# Designing a minibinder against a ribbon-helix-helix protein

The surface covered by this binder is built mainly from helices, and it mixes nonpolar side chains with charged ones, many of them arginines. It belongs to a ribbon-helix-helix domain-containing protein from Thalassobaculum. The binder is a 70-residue miniprotein that meets it with two helices and an acidic connecting loop.

Target sequence: MQEADLNSDGKNRHRLRRNVTIGERRTSVSLEGHVWLGLSDVCQREAIDIDALCTEVDRRRVRSSMSSALRVFLLLYFRGLAEAIGNHHAAGRPDGAGHLAMALDVFSAGEQLREAA

Starting binder: MSSPSSSPSSEDKRRRKALRRKARRYEDMFTQLREAIEEGDDDDDPEFLAYLRRTLNDAKRRLRRFLANN

The two are predicted to dock like this:
């Protein structure tokens, strides 16, 4: 299901709401369809389910909303993949290994810096 | 193994083609993320959003450079 059209007030409002289990609680997360697809891609690459991924992001979240945290995480994850292509030695990490851990670590560091500010 | 002057084998051509497809896919992902971040929550810190925008643009630039050179 995709309702990706821009609305007439200039905001893109094609967010999709999905329920996820974070830790032991059921919660609702609203994200753009492309973001959900990206998160599914991470899950396939890392062989984890969406609930586990969201739980790992939530455990490192401090002030960000869950939706914002997931967007940031997704950015950092694919940045790591792009750096592996873009002629970096990937900081000693092969393609397909360690990208999740690195993205979570960078996300966590960013959250801690924003909290201390 | 391979000659230093790059006489590419069929395997090398396939590997390069696969890397180019990856680079295009990731660039598209960054374009979609930029749109999502620019339409993001009203409560997001503007300085943080600027950092994310710079990070996205930097990643896309690196992928375009890779595609232009490979």
């Amino acid at each position: 299901m995709q309702e990706a059209d821009l609305n007439s007030d200039g905001k893109n409002r094609h967010r999709l709401r999905r329920n996820v289990t974070i830790g032991e609680r059921r919660t609702s997360v609203s994200l753009e369809g492309h973001v959900w697809l990206g998160l599914s891609d991470v899950c396939q690459r890392e062989a984890i389910d969406i609930d586990a991924l969201c739980t790992e992001v939530d455990r490192r979240r401090v002030r960000s909303s869950m939706s914002s945290a997931l967007r940031v995480f997704l950015l950092l994850y694919f940045r790591g993949l792009a750096e592996a292509i873009g002629n970096h030695h990937a900081a000693g990490r092969p393609d397909g290994a360690g990208h999740l851990a690195m993205a979570l670590d960078v996300f966590s560091a960013g959250e801690q810096l924003r909290e201390a500010a | 193994m391979s000659s230093p002057s790059s006489s590419p084998s069929s395997e090398d051509k396939r590997r390069r083609k696969a890397l180019r497809r990856k680079a295009r896919r990731y660039e598209d992902m960054f374009t979609q993320l930029r749109e999502a971040i620019e339409e993001g929550d009203d409560d997001d810190d503007p300085e943080f959003l600027a950092y994310l925008r710079r990070t996205l643009n930097d990643a896309k630039r690196r992928l375009r450079r890779f595609l232009a050179n490979n």

Nothing here is measured: all structures and binding effects are computational predictions. Each variant is made from, and compared with, the best design so far, called the template. Replacements are always in the binder.

## Y26A

The Y26A variant is predicted to bind far more loosely than the template. Tyr26, in the binder's first helix, lies against target Phe78, Leu81 and Ile85 and hydrogen-bonds to target Arg45. Alanine keeps only a glancing contact with Phe78. Binder Met29 and Ala59 gain contacts with target Leu74 and Arg79, respectively, but these apparently cannot make up for the missing ring and hydroxyl.

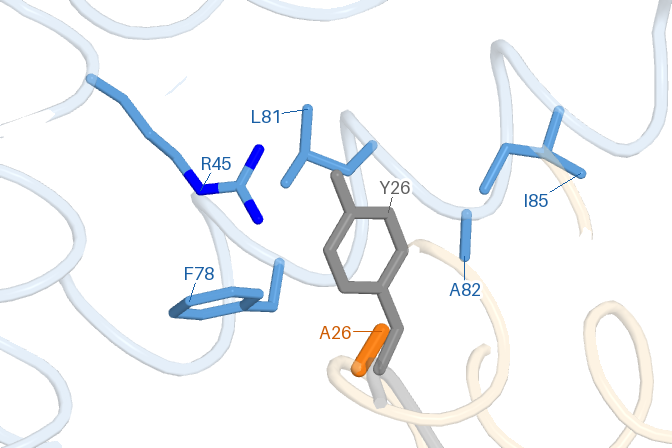
Y26A beside target Arg45, Phe78, Leu81 and Ile85, with the old side chain gray, the new one orange and target residues blue. Dashes in these pictures mark polar contacts in a single prediction; a bond that most other predictions lack is treated as absent in the text.

## Y26Q

The modelled interface of Y26Q is much worse than the template's. No reliable binding pose emerges, so new contacts cannot be assigned. Glutamine can form hydrogen bonds, but lacks tyrosine's broad, flat face. Together with alanine, it suggests that the target's nonpolar patch needs a large ring to cover it.

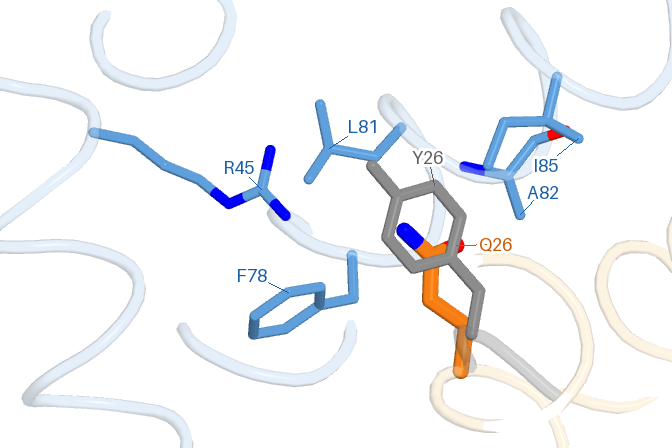
Position 26 in Y26Q, with target Arg45, Phe78, Leu81 and Ile85.

## D41P

With D41P, predicted binding gets much worse. In the binder's loop, Asp41 forms a salt bridge with target Arg15 and a hydrogen bond with target Ser65. Proline manages only a backbone hydrogen bond to Arg15, the binder shifts, and its Phe30 loses contact with target Arg79. Both the lost charge and proline's restricted backbone may contribute.

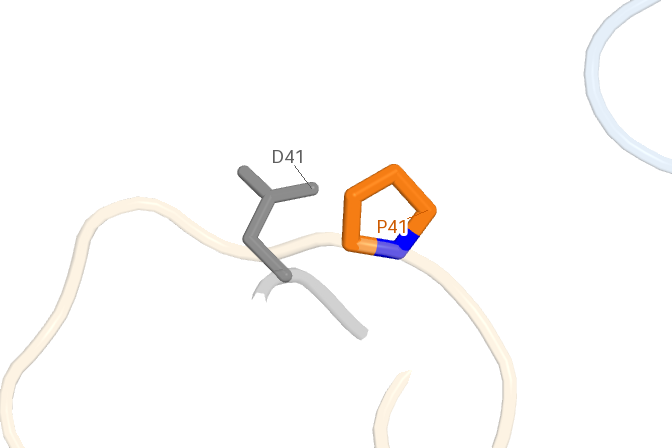
D41P with the old binder laid onto the new pose; no target residue is near enough to be drawn.

## D44Q+D45K+F66V

For D44Q+D45K+F66V, the computed verdict is a loss. In the loop, Gln44 gains a hydrogen bond to target Ser68, while Lys45, like the aspartate before it, only brushes target Arg114. In the second helix, Phe66 rests on target Ile85; the shorter valine meets Gly86 instead, and binder Leu19 picks up Ile85. Reduced nonpolar cover and a positive charge near an arginine are both plausible costs, but this variant cannot separate them.

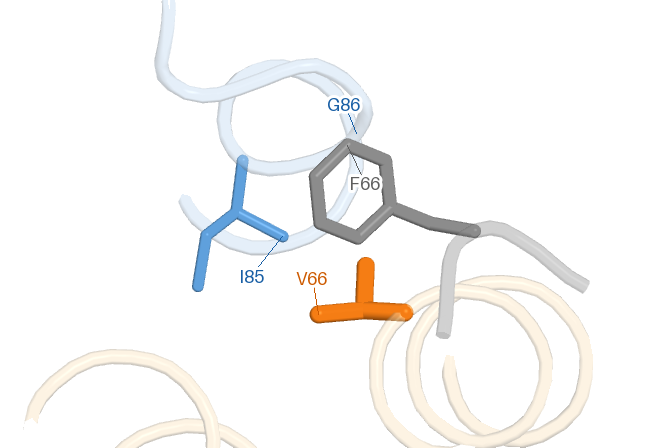
The F66V replacement beside target Ile85 and Gly86.

## A36R+D41E+R62S

Set against the template, A36R+D41E+R62S is far inferior in predicted binding. The model cannot place it with confidence. In the template, Ala36 of the first helix touches target Glu32, Asp41 pairs with target Arg15, and Arg62 of the second helix pairs with target Glu83. The replacements add bulk at the first site, lengthen the acid at the second and remove the charge at the third. Any of these could be responsible.

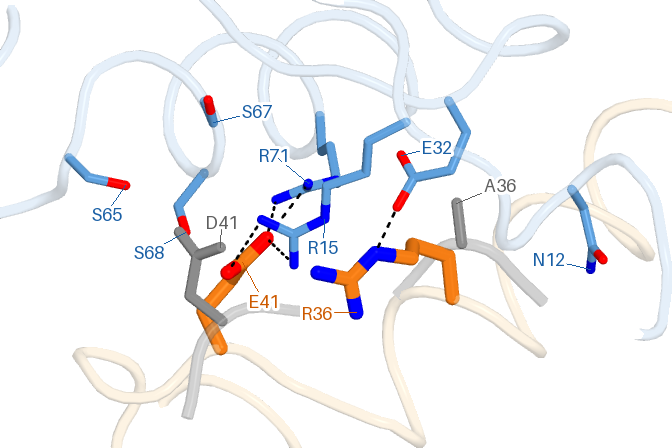
A36R and D41E among target Asn12, Arg15, Glu32, Ser65, Ser68 and Arg71.

## A23H

Predicted affinity is greatly diminished by A23H. Ala23, in the first helix, only grazes target Ile85, yet histidine here leaves no dependable pose. The contacts do not explain this, although the position may simply lack room for a ring.

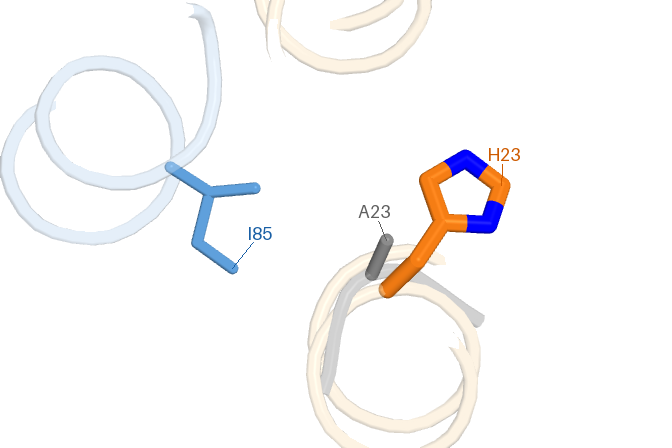
A23H beside target Ile85, with the variant laid onto the earlier design's pose.

## F30L

The F30L variant is predicted to bind more tightly. Phe30, in the first helix, contacts target Leu75, Phe78, Arg79 and Ala82, whereas leucine keeps only Phe78. Elsewhere, binder Tyr26 now leans on target Arg45, and binder Ala59 on target Arg79. Binder Gln32 trades its earlier hydrogen bond to target His34 for one involving the backbone, and binder Thr55 leaves target Leu75.

The smaller side chain may let the helices settle more comfortably, so the residue that touches most is not necessarily the best fit. F30L is carried forward in the template.

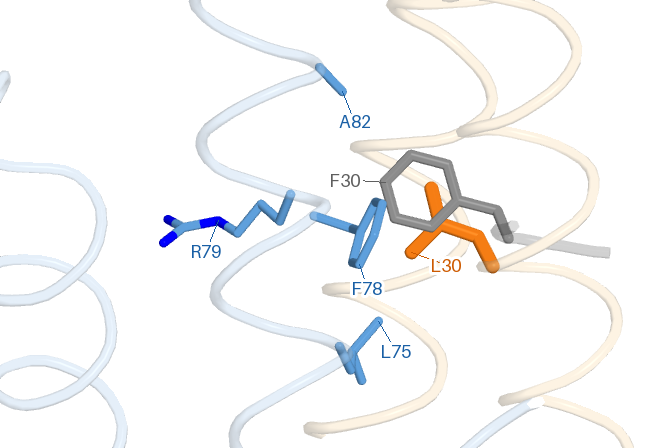
F30L beside target Leu75, Phe78, Arg79 and Ala82.

## M29S+G40D+F48D

The interface of M29S+G40D+F48D is expected to be far worse than the template's. No convincing complex is found. Met29 of the first helix had covered target Gly38 and Phe78, Phe48 of the second had covered target Val72 and Arg114, and Gly40 of the loop had skimmed target Arg15. Two nonpolar side chains become small and polar while the loop loses a flexible glycine, and their separate effects are unknown.

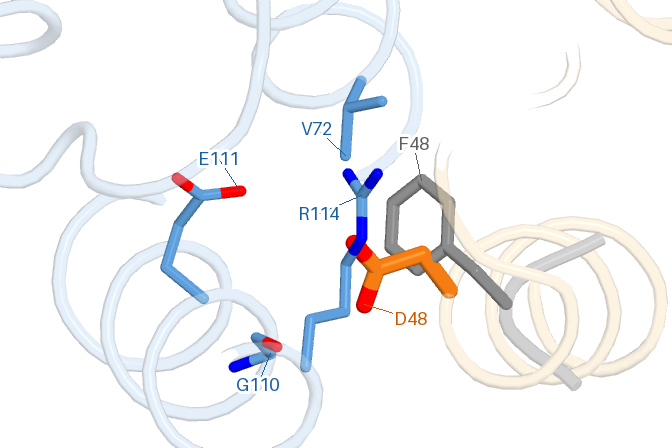
F48D near target Val72, Gly110, Glu111 and Arg114, with the variant laid onto the earlier design's pose.

## F48Y

When it comes to F48Y, modelled binding gets worse. Tyrosine lies against target Val72 and Arg114 just as phenylalanine does, so the local contacts offer little explanation. Farther along the second helix, binder Asp58 comes close to target Glu83, and repulsion between these acids may contribute.

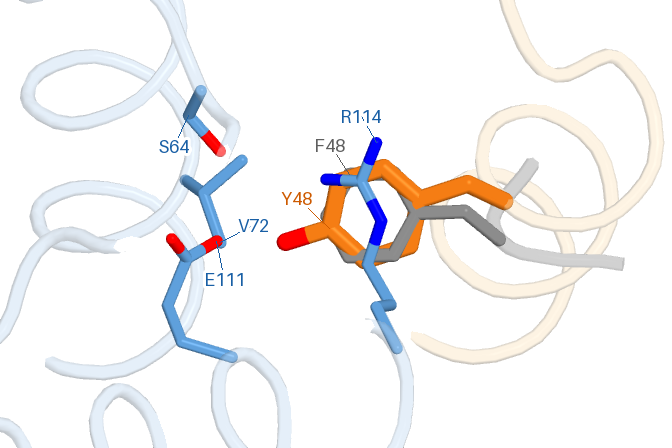
F48Y among target Ser64, Val72, Glu111 and Arg114.

## F66M

The predicted verdict on F66M is a loss. Methionine keeps phenylalanine's contact with target Ile85 and adds Gly86, but the rest of the interface adjusts. Binder Tyr26, Leu30 and Ile37 gain target Ala82, Arg79 and Val72, respectively. Meanwhile, binder Tyr26 stops leaning on target Arg45, binder Leu52 leaves target Val72, and the backbone hydrogen bond between binder Gln32 and target His34 disappears. A rigid ring may seat this end of the helix better than a flexible chain, which is also consistent with the valine-containing variant.

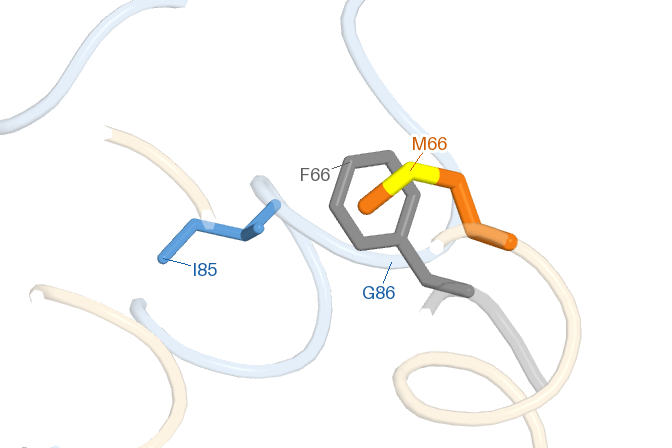
F66M beside target Ile85 and Gly86, with the old binder laid onto the new pose.

## L33S

Compared with the template, L33S is far inferior in computed binding. Leu33, in the first helix, nestles against target Leu74 and Leu75, while serine reaches only Leu75. A small hydroxyl-bearing residue probably leaves this greasy site underfilled. Binder Leu30 gains target Arg79 and binder Asp44 hydrogen-bonds to target Ser68, but binder Asp58 again approaches the like-charged Glu83 of the target.

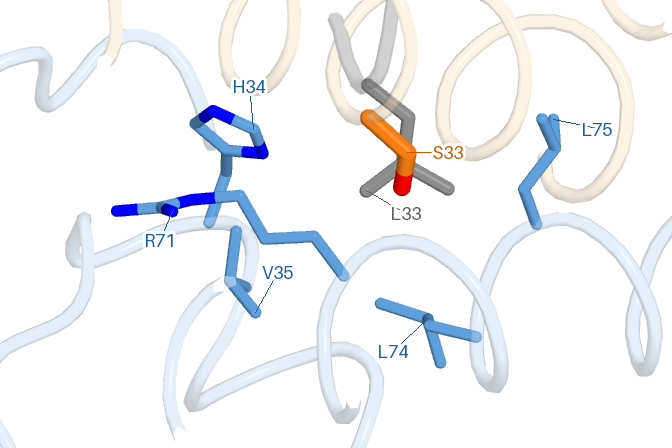
L33S among target His34, Val35, Arg71, Leu74 and Leu75.

## R62Y

With R62Y, predicted affinity is about the same. In this template, Arg62 rests against target Glu83 without the salt bridge of the starting design. Tyrosine makes the same contact, and binder Thr55 regains target Leu75. A positive charge therefore seems dispensable here. With no clear gain, the template keeps arginine.

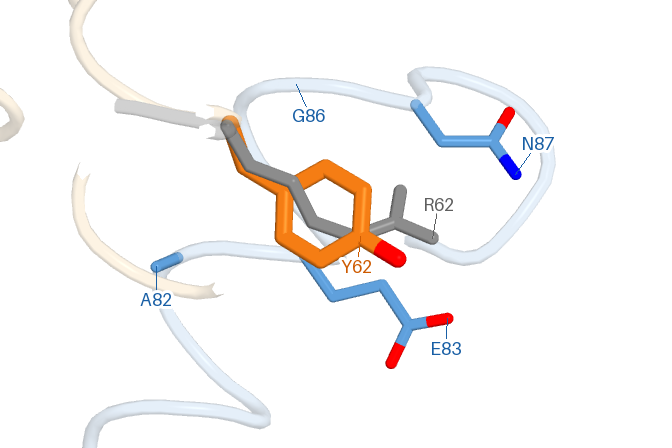
R62Y beside target Ala82, Glu83, Gly86 and Asn87.

## M29L+Q32L+A36V

The M29L+Q32L+A36V variant is predicted to bind much more loosely. All three positions lie in the first helix. Leu29 keeps target Phe78 but loses Gly38, and Leu32 still touches target His34 but without the backbone hydrogen bond. Val36 presses on target Glu32 and Arg71, which alanine only grazes, and binder Tyr26 no longer leans on target Arg45. Branched nonpolar groups may suit this partly polar edge poorly, though no single replacement can be blamed.

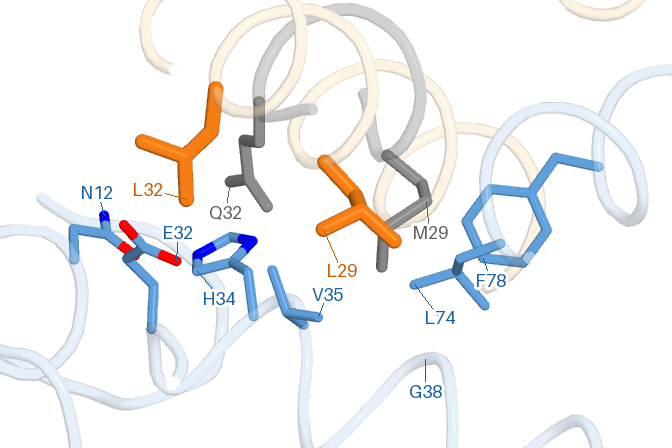
M29L and Q32L near target Glu32, His34, Gly38, Leu74 and Phe78.

## M29H+D43E+F48Y

The modelled interface of M29H+D43E+F48Y is better than the template's. His29 keeps target Phe78 and gives up Gly38, while Tyr48 keeps target Arg114 and gives up Val72. In the loop, Asp43 had formed a salt bridge with Arg114, whereas Glu43 has no steady partner. Binder Asp45 takes over that bridge, and binder Glu35 forms another with target Arg13.

These new charge pairs may explain the gain. Because F48Y alone is unfavorable, the benefit presumably comes from one or both of the other replacements, or from the combination. All three are carried forward, joining F30L.

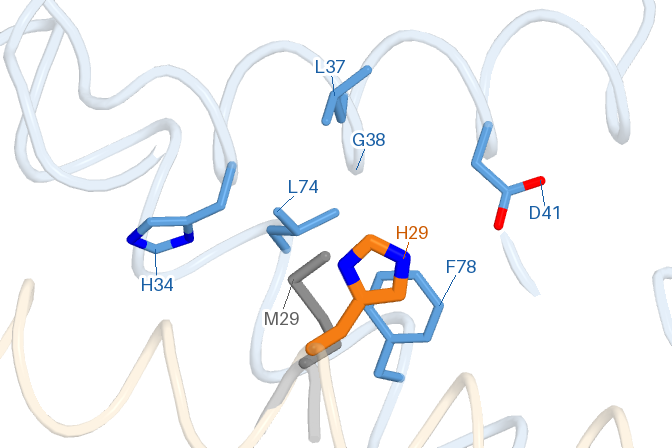
M29H among target His34, Gly38, Asp41, Leu74 and Phe78.

## R25Y+L33K+D42N

For R25Y+L33K+D42N, predicted binding gets far worse. The variant has no trustworthy pose. Arg25, in the first helix, has no steady target contact to lose, but Asp42 in the loop hydrogen-bonds to target Ser68, and Leu33 fits against target Arg71, Leu74 and Leu75. Lysine would put a positive charge beside an arginine and two leucines. This makes L33K a likely culprit, in keeping with L33S, although it is not isolated.

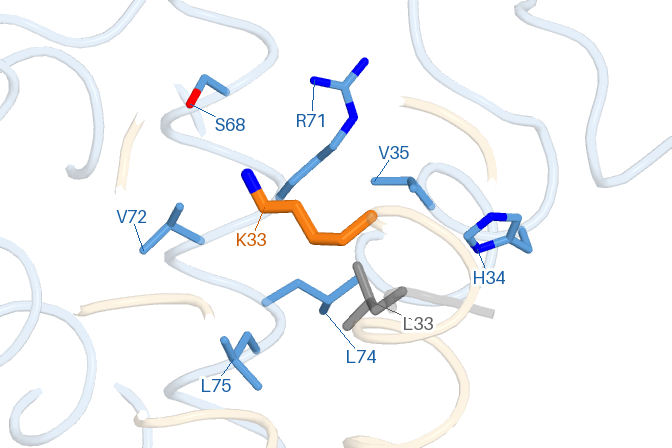
L33K near target Arg71, Val72, Leu74 and Leu75, with the variant laid onto the earlier design's pose.

## G40N

The computed verdict on G40N is a large loss. Gly40 makes only a fleeting contact with target Arg71, yet asparagine leaves the binder without a well-defined placement. The contacts give no clear reason. The loop may need glycine's backbone freedom or its lack of a side chain, which would also fit the variant containing G40D.

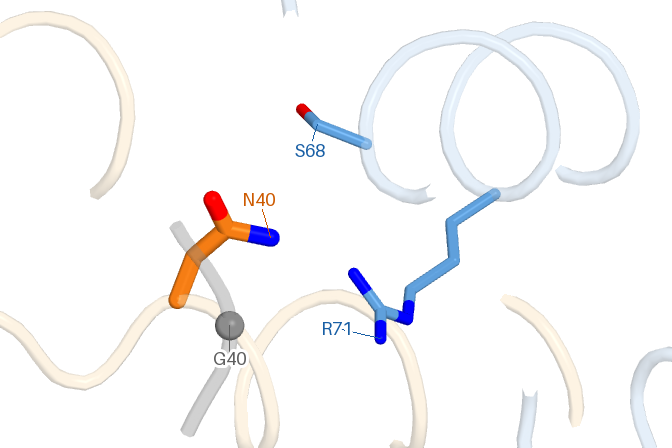
G40N near target Ser68 and Arg71, with the variant laid onto the earlier design's pose.

## Q32H

Set against the template, Q32H is practically indistinguishable in predicted binding. Like glutamine, histidine lies against target His34 and hydrogen-bonds to it, so either polar residue appears suitable. Binder Ile37 gains target Arg71, while the salt bridges from binder Glu35 to target Arg13 and from binder Asp45 to target Arg114 vanish. This cautions against giving those bridges too much credit for the earlier gain. The template keeps glutamine.

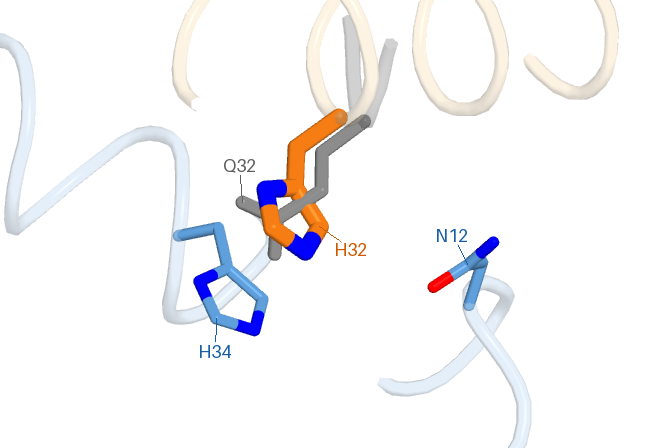
Q32H beside target Asn12 and His34.

## Y26A

Made in the present template, Y26A leaves predicted affinity greatly diminished. Tyr26 still covers target Phe78, Leu81 and Ile85, and with alanine no reliable pose is found. The tyrosine has no hydrogen bond to target Arg45 in this template, which points to nonpolar packing as its main contribution.

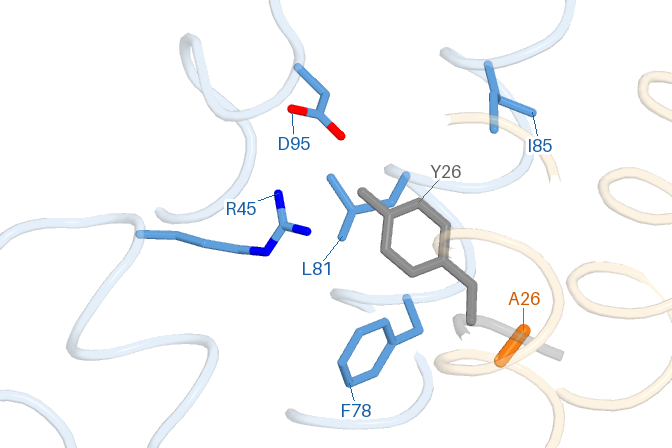
Y26A near target Arg45, Phe78, Leu81 and Ile85, with the variant laid onto the earlier design's pose.

## D41N+L52W+A59D

The D41N+L52W+A59D variant is predicted to bind far more loosely. Asn41 hydrogen-bonds to target Arg71, which the template's aspartate only skims. In the second helix, Leu52 sits on target Val72 and Leu75; tryptophan keeps Val72 but exchanges Leu75 for Leu76, Phe107 and Gly110. Asp59 adds a salt bridge to target Arg79, a residue that alanine already touches.

These contacts look attractive, but the binder shifts. Its Lys22, Tyr26 and Leu30 gain target Ile85, Ala82 and Leu75, while its Leu33, Ala36 and Thr55 lose target Arg71, Glu32 and Arg79, respectively. The larger side chains may displace the helices, though the effects cannot be separated.

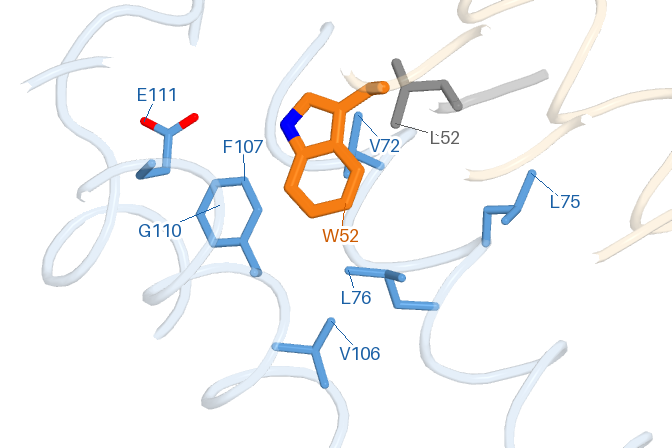
L52W among target Val72, Leu75, Leu76, Phe107 and Gly110.

## M29H+F30L+D43E+F48Y

The best design overall carries M29H+F30L+D43E+F48Y. Its interface is modelled with confidence, and its predicted binding is far better than that of the starting binder.

Final binder: MSSPSSSPSSEDKRRRKALRRKARRYEDHLTQLREAIEEGDDEDDPEYLAYLRRTLNDAKRRLRRFLANN

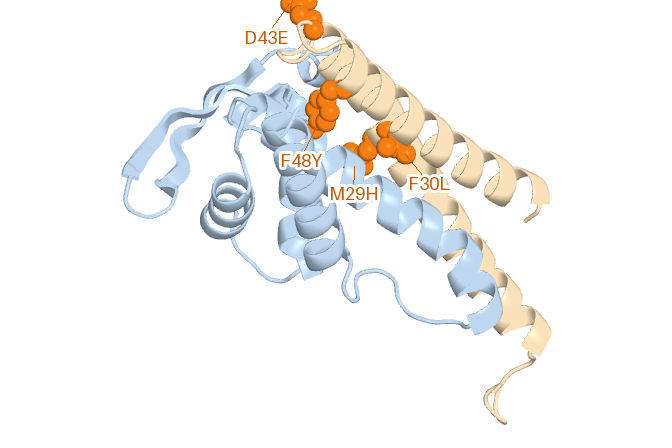
The whole final complex, with the target pale blue, the binder pale orange and side chains that differ from the start as orange spheres.

## What the target wants from a binder

The predictions favor well-fitted nonpolar cover of the target helix running through Leu74, Leu75, Phe78, Leu81 and Ile85. The clearest preferences in the binder are for the aromatic Tyr26 and the aliphatic Leu33. Leucine is favored over phenylalanine at position 30, and phenylalanine over methionine at 66. Binder Leu52, Leu56 and Leu63 complete the modelled packing, although none is varied alone.

Around this core, the favored design offers acids to the target's arginines: binder Glu35 meets Arg13, and binder Asp45 meets Arg63 and Arg114. Position 32 accepts glutamine or histidine, and position 62 arginine or tyrosine. His29, Glu43 and Tyr48 are supported only as a set.

The predictions disfavor small or polar substitutes for Tyr26 and Leu33, proline at 41, and histidine or asparagine in place of Ala23 or Gly40, respectively, even though those two small residues hardly touch the target. Above all, they favor side chains that preserve the seating of both helices over side chains that merely add contacts.